Designing a minibinder against a PIN family toxin

An arginine stands on one of the target's helices, offering a charged tip and a long, greasy stem beside a stretch of hydrophobic surface. The target is a putative toxin-antitoxin system toxin component of the PIN family, from an Elusimicrobiota bacterium, and the binder is a helical protein of 66 residues. All structures and outcomes here are computed predictions, untested by experiment.

Target sequence: MVKQYKIVIDTNVWISAVRSRGICRDIIRLCIMRHKIFSCEFIVNEIREKLIKKFKVKEKTVELLCEYITKVAIITKYNLDSLPNICKDKDDNHILACCLKAEADWLITGDYELLELKEYKKTKIASPREFLNRLLKQK

Starting binder: MSIKEEKKELKKLFKKVKKKTKLSKQEKLLLKFYYILYIFAKGGDLDEDSKKNYKNIKKIYKKIKN

Backbone model:
């Protein structure tokens, strides 16, 4: 019996997936077909800003991706006045709030600070490679 | 996933559209994802199979964008 997970995908995992072939792209394809993707406005806005400002992607192209993410993912809304105070980077605390509100099983991220936590409440935190490896071993 | 496996996945989806078999919600979302990926790749030197896939996805995307 294959369990359907609730998965939050971090900003840079989305960006890596659209920029090149690799594990990030493979994970997003898997999640689209087999799992429930959760996200939040913070992550979508961070993707938009990084793609436009850092990677110089055309705004029309970036908006297509952002619209797609809001259709493929369930967008959570968490209370800004009660963010976790776990991470030094305040932006990472938004991601943890998203995970908590979504009741996510997994957070997939390359962020070292988040990965060092290993888990937050019920959410397991894994790199793209760690997540894919764990799924392969659950046969 | 290799380029070969990606093309196999797309070919299965295109075959369903040709046969007028209904695509699942997940299959529609996957086709939309591939459309976005081809747009992000920019119109560079795509091989002939990729150019053909892009044209097909673009037509299908317009039908399923809602």
């Amino acid at each position: 019996m294959v369990k359907q997970y609730k998965i939050v995908i971090d900003t840079n995992v989305w960006i890596s997936a659209v920029r090149s072939r690799g594990i990030c792209r493979d994970i997003i394809r898997l999640c689209i077909m087999r799992h429930k993707i959760f996200s939040c406005e913070f992550i979508v806005n961070e993707i938009r800003e990084k793609l436009i400002k850092k990677f110089k992607v055309k705004e029309k192209t970036v908006e297509l991706l952002c619209e797609y993410i809001t259709k493929v993912a369930i967008i959570t809304k968490y209370n800004l006045d009660s963010l976790p105070n776990i991470c030094k980077d305040k932006d990472d605390n938004h991601i943890l709030a998203c995970c908590l509100k979504a009741e996510a099983d997994w957070l997939i991220t390359g962020d070292y600070e988040l990965l060092e936590l290993k888990e937050y409440k019920k959410t397991k935190i894994a790199s793209p490679r760690e997540f894919l490896n764990r799924l392969l071993k659950q046969k | 996933m290799s380029i070969k496996e990606e093309k196999k996945e797309l070919k299965k989806l295109f075959k369903k559209v040709k046969k007028k078999t209904k695509l699942s919600k997940q299959e529609k979302l996957l086709l939309k994802f591939y459309y976005i990926l081809y747009i992000f790749a920019k119109g560079g030197d795509l091989d002939e199979d990729s150019k053909k896939n892009y044209k097909n996805i673009k037509k299908i995307y317009k039908k399923i964008k809602n």

The arginine is the target's Arg29. The binder's second helix runs past it and the target's Tyr68, while its first helix approaches Arg21. Each variant is made from, and compared with, the running best, initially the starting design.

1. Q: Say we change binder Lys7 to Arg and Lys32 to Ile. Lys7 has no steady contact, while Lys32 lies against target Tyr68, near Lys71. Predicted gain, loss, or no real change in binding? A: A predicted gain, and both changes are carried forward. Binder Ile32 keeps the Tyr68 contact, Ile36 gains target Leu64, and Arg7 makes no steady contact. Removing a positive charge near Lys71 plausibly helps, though neither change is tested alone.

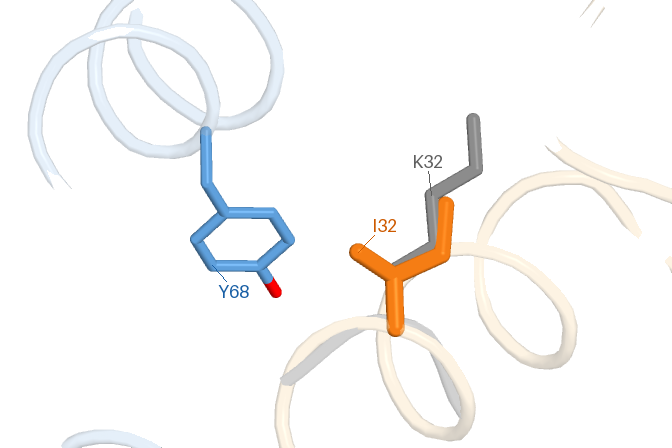
Lys32 to Ile beside target Tyr68, with the old side chain gray, the new one orange and target residues blue. Only one of the repeated predictions is pictured each time, with dashes for its possible hydrogen bonds; only those that persist from model to model count as bonds in the text.

2. Q: Binder Glu6 forms a salt bridge with target Arg21, and Leu37 touches Val18 and Arg25. With Glu6 to Thr and Leu37 to Val, is predicted binding tighter or looser? A: Neither; it is about the same, and the running best stays. The pose shifts: Thr6 meets target Arg29 and Leu30, Val37 loses Val18, and binder Arg7 pairs with Asp26. New contacts may offset lost ones.

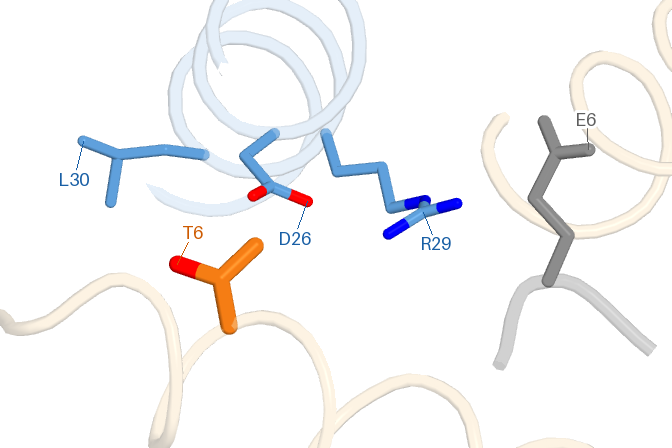
Glu6 to Thr near target Asp26, Arg29 and Leu30, with the old binder laid onto the new pose.

3. Q: Binder Tyr34 rests against target Arg29 and hydrogen bonds to it. Is the Tyr34 to Phe variant predicted to bind less well? A: Yes, less well. The ring still touches Arg29, but the hydrogen bond goes, suggesting that the hydroxyl is useful beside this charged group.

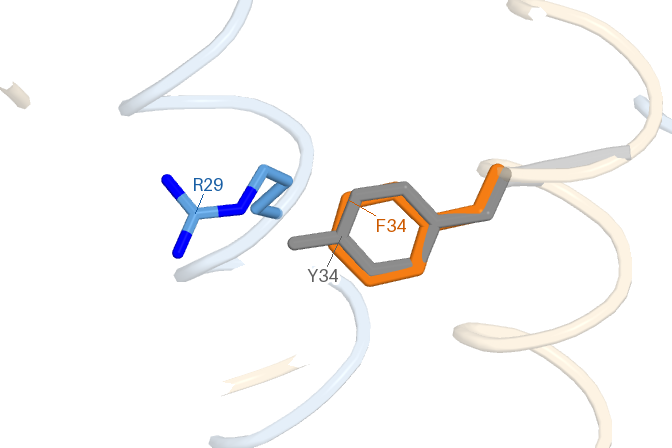
Tyr34 to Phe beside target Arg29.

4. Q: Binder Ile32 leans on target Tyr68. Does Ile32 to Phe undermine the predicted binding? A: Yes, it undermines it. Phenylalanine touches the same tyrosine, so the contacts do not explain the loss. Perhaps a compact side chain fits more easily than a second ring.

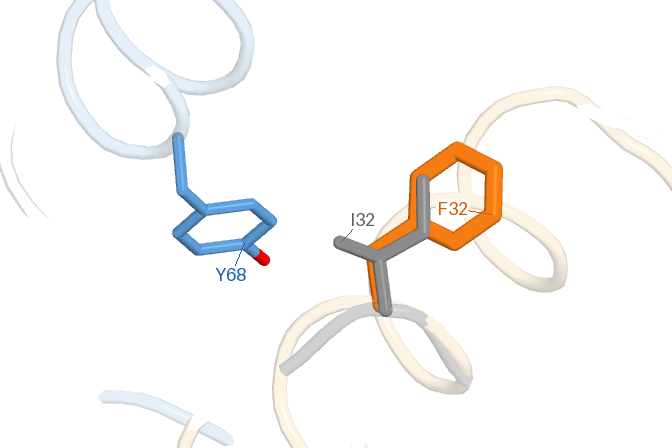
Ile32 to Phe beside target Tyr68.

5. Q: Binder Gln26, early in the second helix, touches target Met33. Could you tell me whether Gln26 to Arg improves predicted affinity? A: No, predicted affinity drops. Arginine keeps Met33 and hydrogen bonds to the backbone of target Ile32 and His35. The added bonds leave the drop unexplained, although confining a long, charged side chain can be costly.

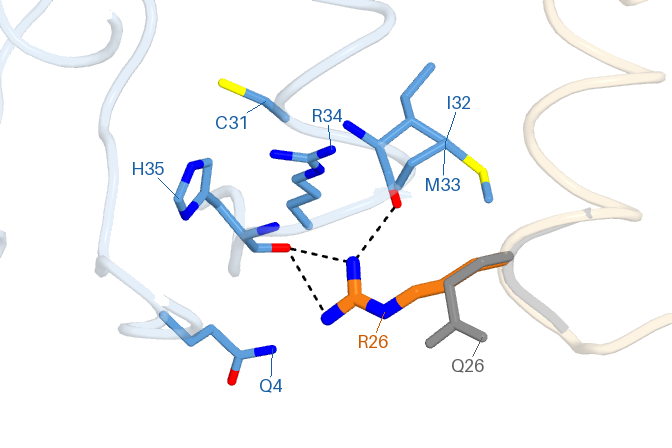
Gln26 to Arg near target Ile32, Met33 and His35.

6. Q: Binder Phe33 sits among target Ile28, Ile32 and Tyr68. Say we change Phe33 to Asn: gain, loss, or no real change in predicted binding? A: A large predicted loss. Asparagine no longer reaches Ile28, and binder Tyr34 loses its hydrogen bond to Arg29. A small polar group probably leaves this hydrophobic patch poorly covered.

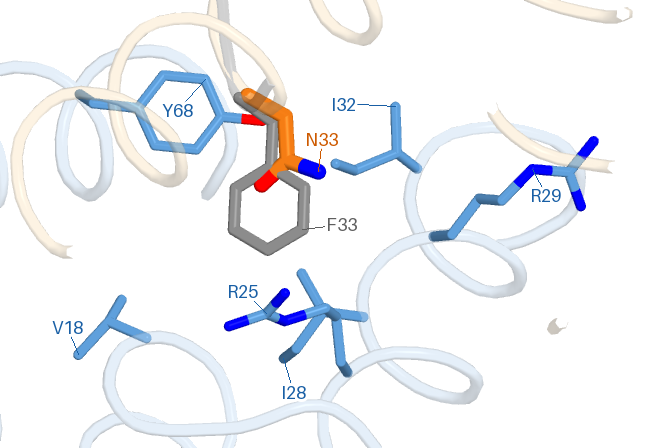
Phe33 to Asn among target Ile28, Arg29, Ile32 and Tyr68.

7. Q: Binder Leu29 touches target Val72 and has a backbone hydrogen bond with Tyr68. Would you expect Leu29 to Met to bind more tightly or more loosely? A: More loosely, the prediction says. Methionine keeps both contacts and also lies against Tyr68 and Lys71. Touching more is no guarantee of fitting better, and its flexibility may be a cost.

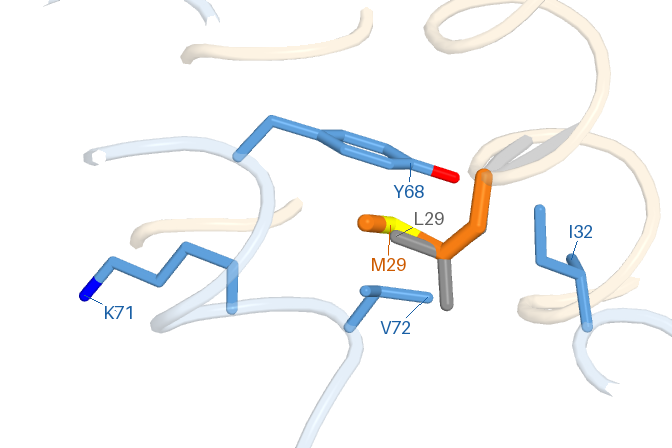
Leu29 to Met near target Tyr68, Lys71 and Val72.

8. Q: Binder Glu9 pairs with target Arg29, and Leu29 meets Tyr68 and Val72. Is the variant with Glu9 to Arg and Leu29 to Ile predicted to bind less well? A: Yes, far less well. Arg9 finds no steady partner, and binder Met1 and Glu6 lose contacts, although Ile29 adds target Ile32. Charge repulsion from Arg29 may unsettle the first helix, and isoleucine suits helices less than leucine; their effects cannot be separated.

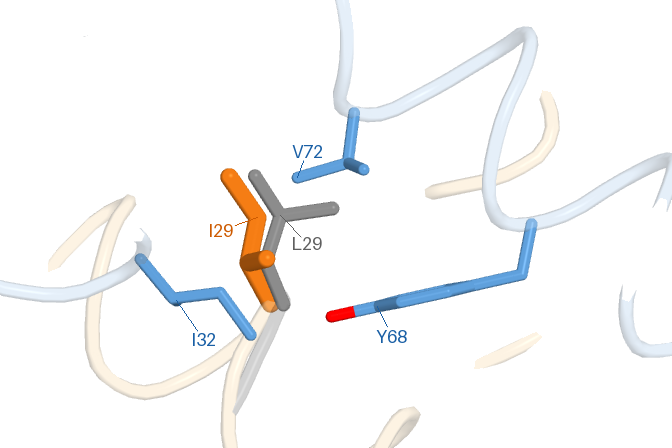
Leu29 to Ile near target Ile32, Tyr68 and Val72.

9. Q: Binder Phe33 covers target Ile28, Ile32 and Tyr68, and Tyr34 holds Arg29. Do Phe33 to Asp and Tyr34 to Glu together undermine predicted binding? A: Yes, severely. The binder cannot be placed reliably, so there are no new contacts to trust. Losing both rings and putting charge against a hydrophobic patch is the likely cause.

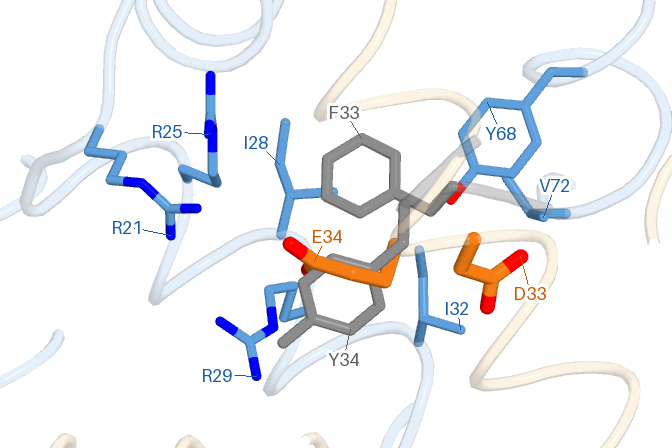
Phe33 to Asp and Tyr34 to Glu, with target residues including Ile28, Arg29, Ile32 and Tyr68.

10. Q: Binder Ile39, late in the second helix, touches target Thr61. Does Ile39 to Val improve predicted affinity? A: Yes, predicted affinity improves, and the change is carried forward. Valine keeps Thr61 and adds Leu64, which binder Tyr35 now also touches. The smaller side chain may let the helix settle closer.

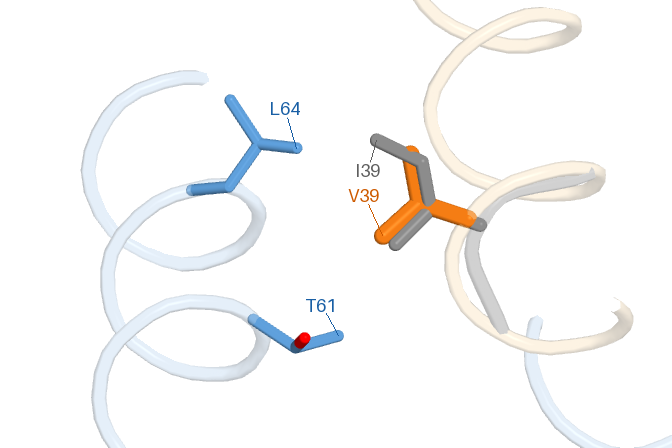
Ile39 to Val beside target Thr61 and Leu64.

11. Q: Binder Ile3, in the first helix, rests against target Arg21. Say we change Ile3 to Val: predicted gain, loss, or no real change? A: No real change, so the running best stays. Valine keeps the contact, suggesting that the extra carbon contributes little.

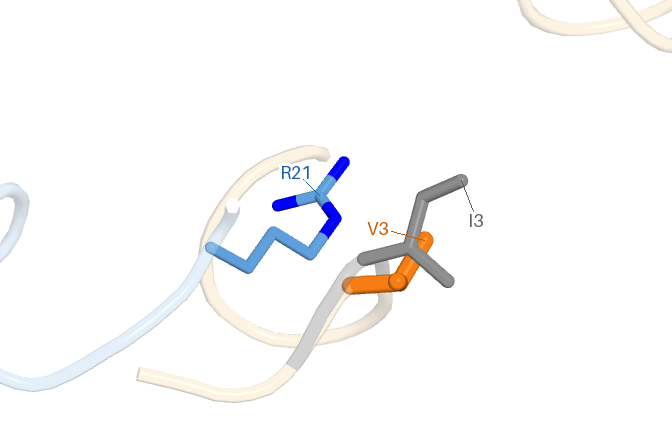
Ile3 to Val beside target Arg21.

12. Q: Binder Tyr34 hydrogen bonds to target Arg29, and Leu37 touches Val18 and Arg25. With Tyr34 to Phe and Leu37 to Thr, is predicted binding tighter or looser? A: Looser. The hydrogen bond disappears, Thr37 loses Val18, and binder Glu6 loses a salt bridge with Arg29. Phe34 is already unfavorable alone, so threonine's share is unclear.

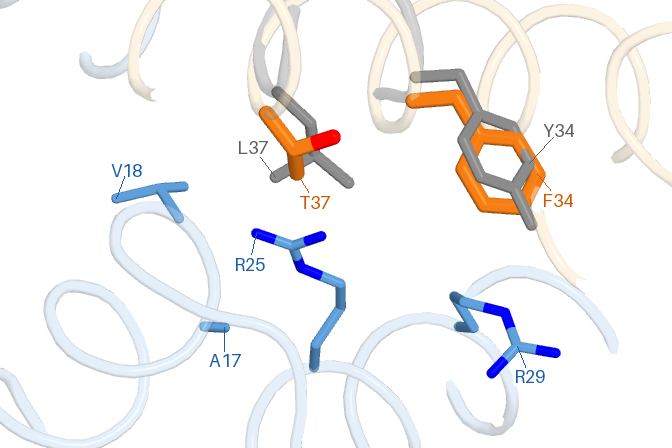
Leu37 to Thr and Tyr34 to Phe near target Val18, Arg25 and Arg29.

13. Q: Binder Asn56, in the third helix, has no steady target contact. Is the Asn56 to Ile variant predicted to bind less well? A: Yes, less well. Isoleucine makes no steady contact either, but binder Glu6 loses its salt bridge with target Arg29. Any effect is presumably indirect, perhaps through the binder's own fold.

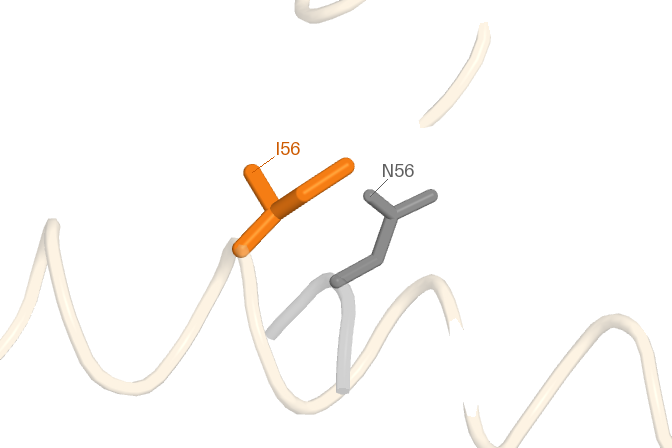
Asn56 to Ile, with the old binder laid onto the new pose and no target residue close enough to draw.

14. Q: Binder Ile3 touches target Arg21, and Leu37 touches Val18 and Arg25. Do Ile3 to Val and Leu37 to Thr undermine predicted binding? A: Yes, they do. Val3 keeps Arg21, while Thr37 keeps only Arg25. Since Val3 alone is neutral, suspicion falls on the shorter, more polar threonine, which leaves Val18 uncovered.

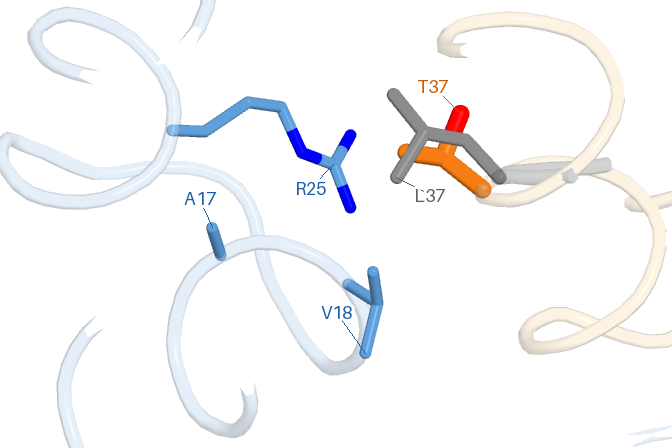
Leu37 to Thr near target Ala17, Val18 and Arg25.

15. Q: Binder Glu9 pairs with target Arg29, while Ser50, in the third helix, has no steady contact. Do Glu9 to Gln and Ser50 to Asp improve predicted affinity? A: No, predicted affinity is steady, and neither is kept. Gln9 only grazes Arg29, Asp50 finds no steady partner, and binder Phe33 and Tyr34 gain contact with Arg29. The salt bridge appears dispensable.

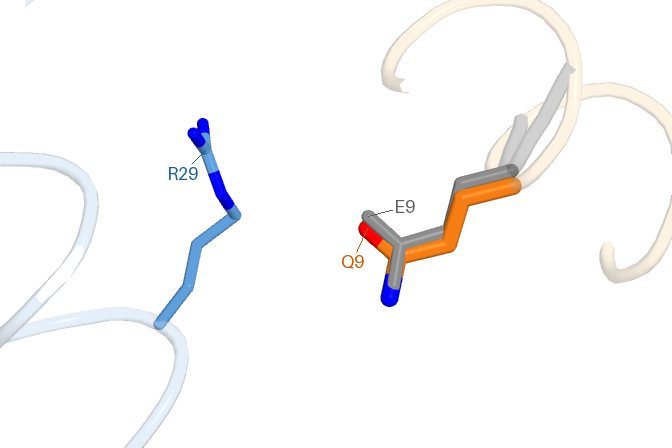
Glu9 to Gln beside target Arg29.

16. Q: Say we change binder Glu9 to Gln, at the salt bridge with target Arg29, and Lys42 to Ala, where the second helix has no steady contact. Predicted gain, loss, or no real change? A: A predicted gain, and both are carried forward. Gln9 brushes Arg29, binder Phe33 gains contact with it, and Ala42 has no steady partner. Alanine may stabilize the helix or reduce positive charge, but the contacts do not settle which change deserves credit.

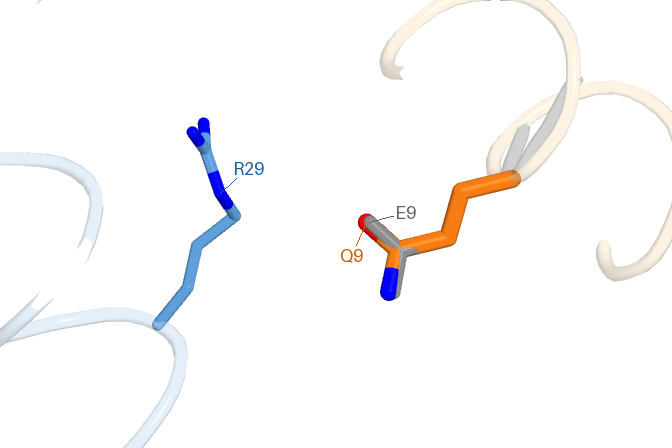
Glu9 to Gln next to target Arg29.

17. Q: Binder Ser2, in the opening loop, grazes target Arg21, and Tyr34 lies against Arg29. With Ser2 to Ala and Tyr34 to Trp, is predicted binding tighter or looser? A: Looser. Trp34 still touches Arg29 and Ala2 has no steady contact, while binder Glu6 loses a salt bridge with Arg25 and comes near the like-charged Asp26. The bulkier ring may displace its neighbors, though Ala2 could contribute.

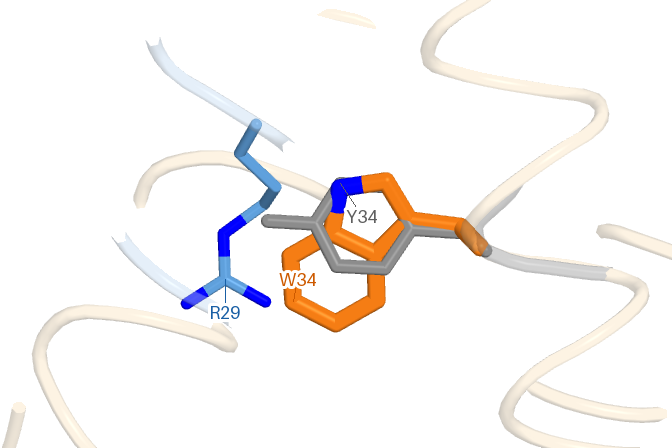
Tyr34 to Trp beside target Arg29.

18. Q: Binder Leu37 touches target Val18 and Arg25, and Ser50 has no steady partner. Is the variant with Leu37 to Thr and Ser50 to Asp predicted to bind less well? A: No, about as well, and the running best stays. Thr37 again loses Val18, but Asp50 now forms a salt bridge with target Arg21, which may compensate.

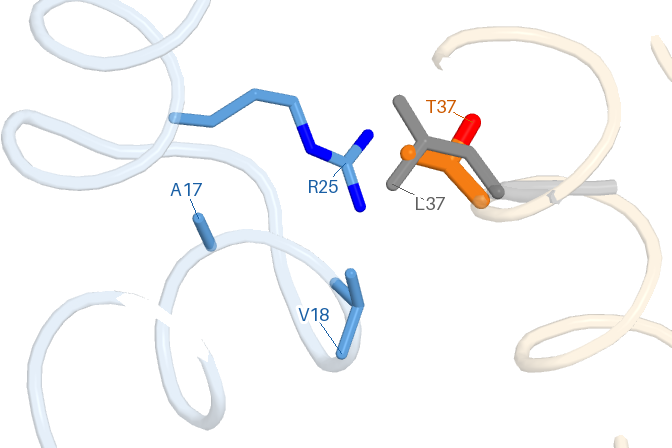
Leu37 to Thr beside target Ala17, Val18 and Arg25.

19. Q: Binder Glu27 skims target Met33, and Tyr34 lies against Arg29. Do Glu27 to Gln and Tyr34 to Glu undermine predicted binding? A: Yes, badly. Gln27 still skims Met33 and Glu34 forms a salt bridge with Arg29, but binder Met1 loses Asp26 and Arg29. A charge pair seems a poor substitute for the ring, although Gln27 is not tested separately.

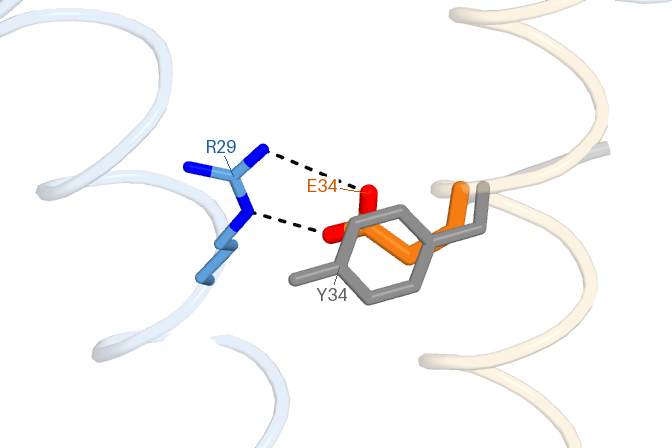
Tyr34 to Glu beside target Arg29.

The best design overall is variant 16, carrying Lys7 to Arg, Glu9 to Gln, Lys32 to Ile, Ile39 to Val and Lys42 to Ala. It is predicted to bind far better than the start, with a confidently modelled interface.

Final binder: MSIKEERKQLKKLFKKVKKKTKLSKQEKLLLIFYYILYVFAAGGDLDEDSKKNYKNIKKIYKKIKN

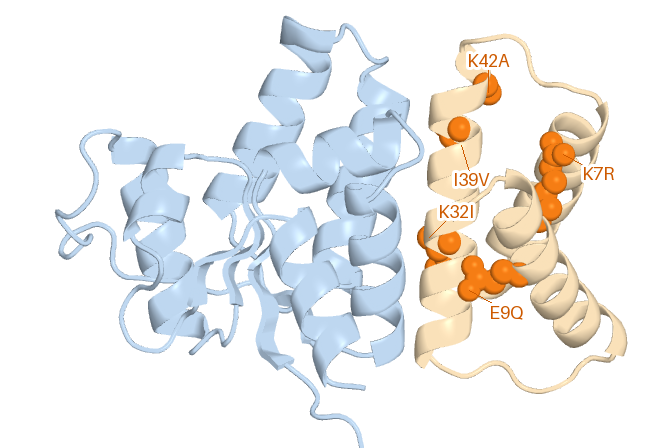
The final complex, with the target pale blue, the binder pale orange and side chains that differ from the start as orange spheres.

What does this target want? The predictions favor a largely hydrophobic face on the binder's second helix. Phe33 covers target Ile28, Ile32 and Tyr68, and Tyr34 lies along Arg29. Leucine suits position 29 beside target Val72 and position 37 beside Val18, while compact aliphatic side chains suit positions 32 and 39. Binder Leu30, Ile36 and Phe40 extend this face, though they are never varied. On the first helix, Glu6 pairs with target Arg21, Arg25 and Arg29, while position 9 can be neutral.

The predictions discourage small polar or charged residues at binder position 33, replacements for Tyr34, a ring at 32, methionine at 29, arginine at 26 and isoleucine at 56. More tentatively, they discourage positive charge at 9 or 32 and uncompensated shortening of Leu37. At this site they favor a close fit over simply adding contacts or salt bridges.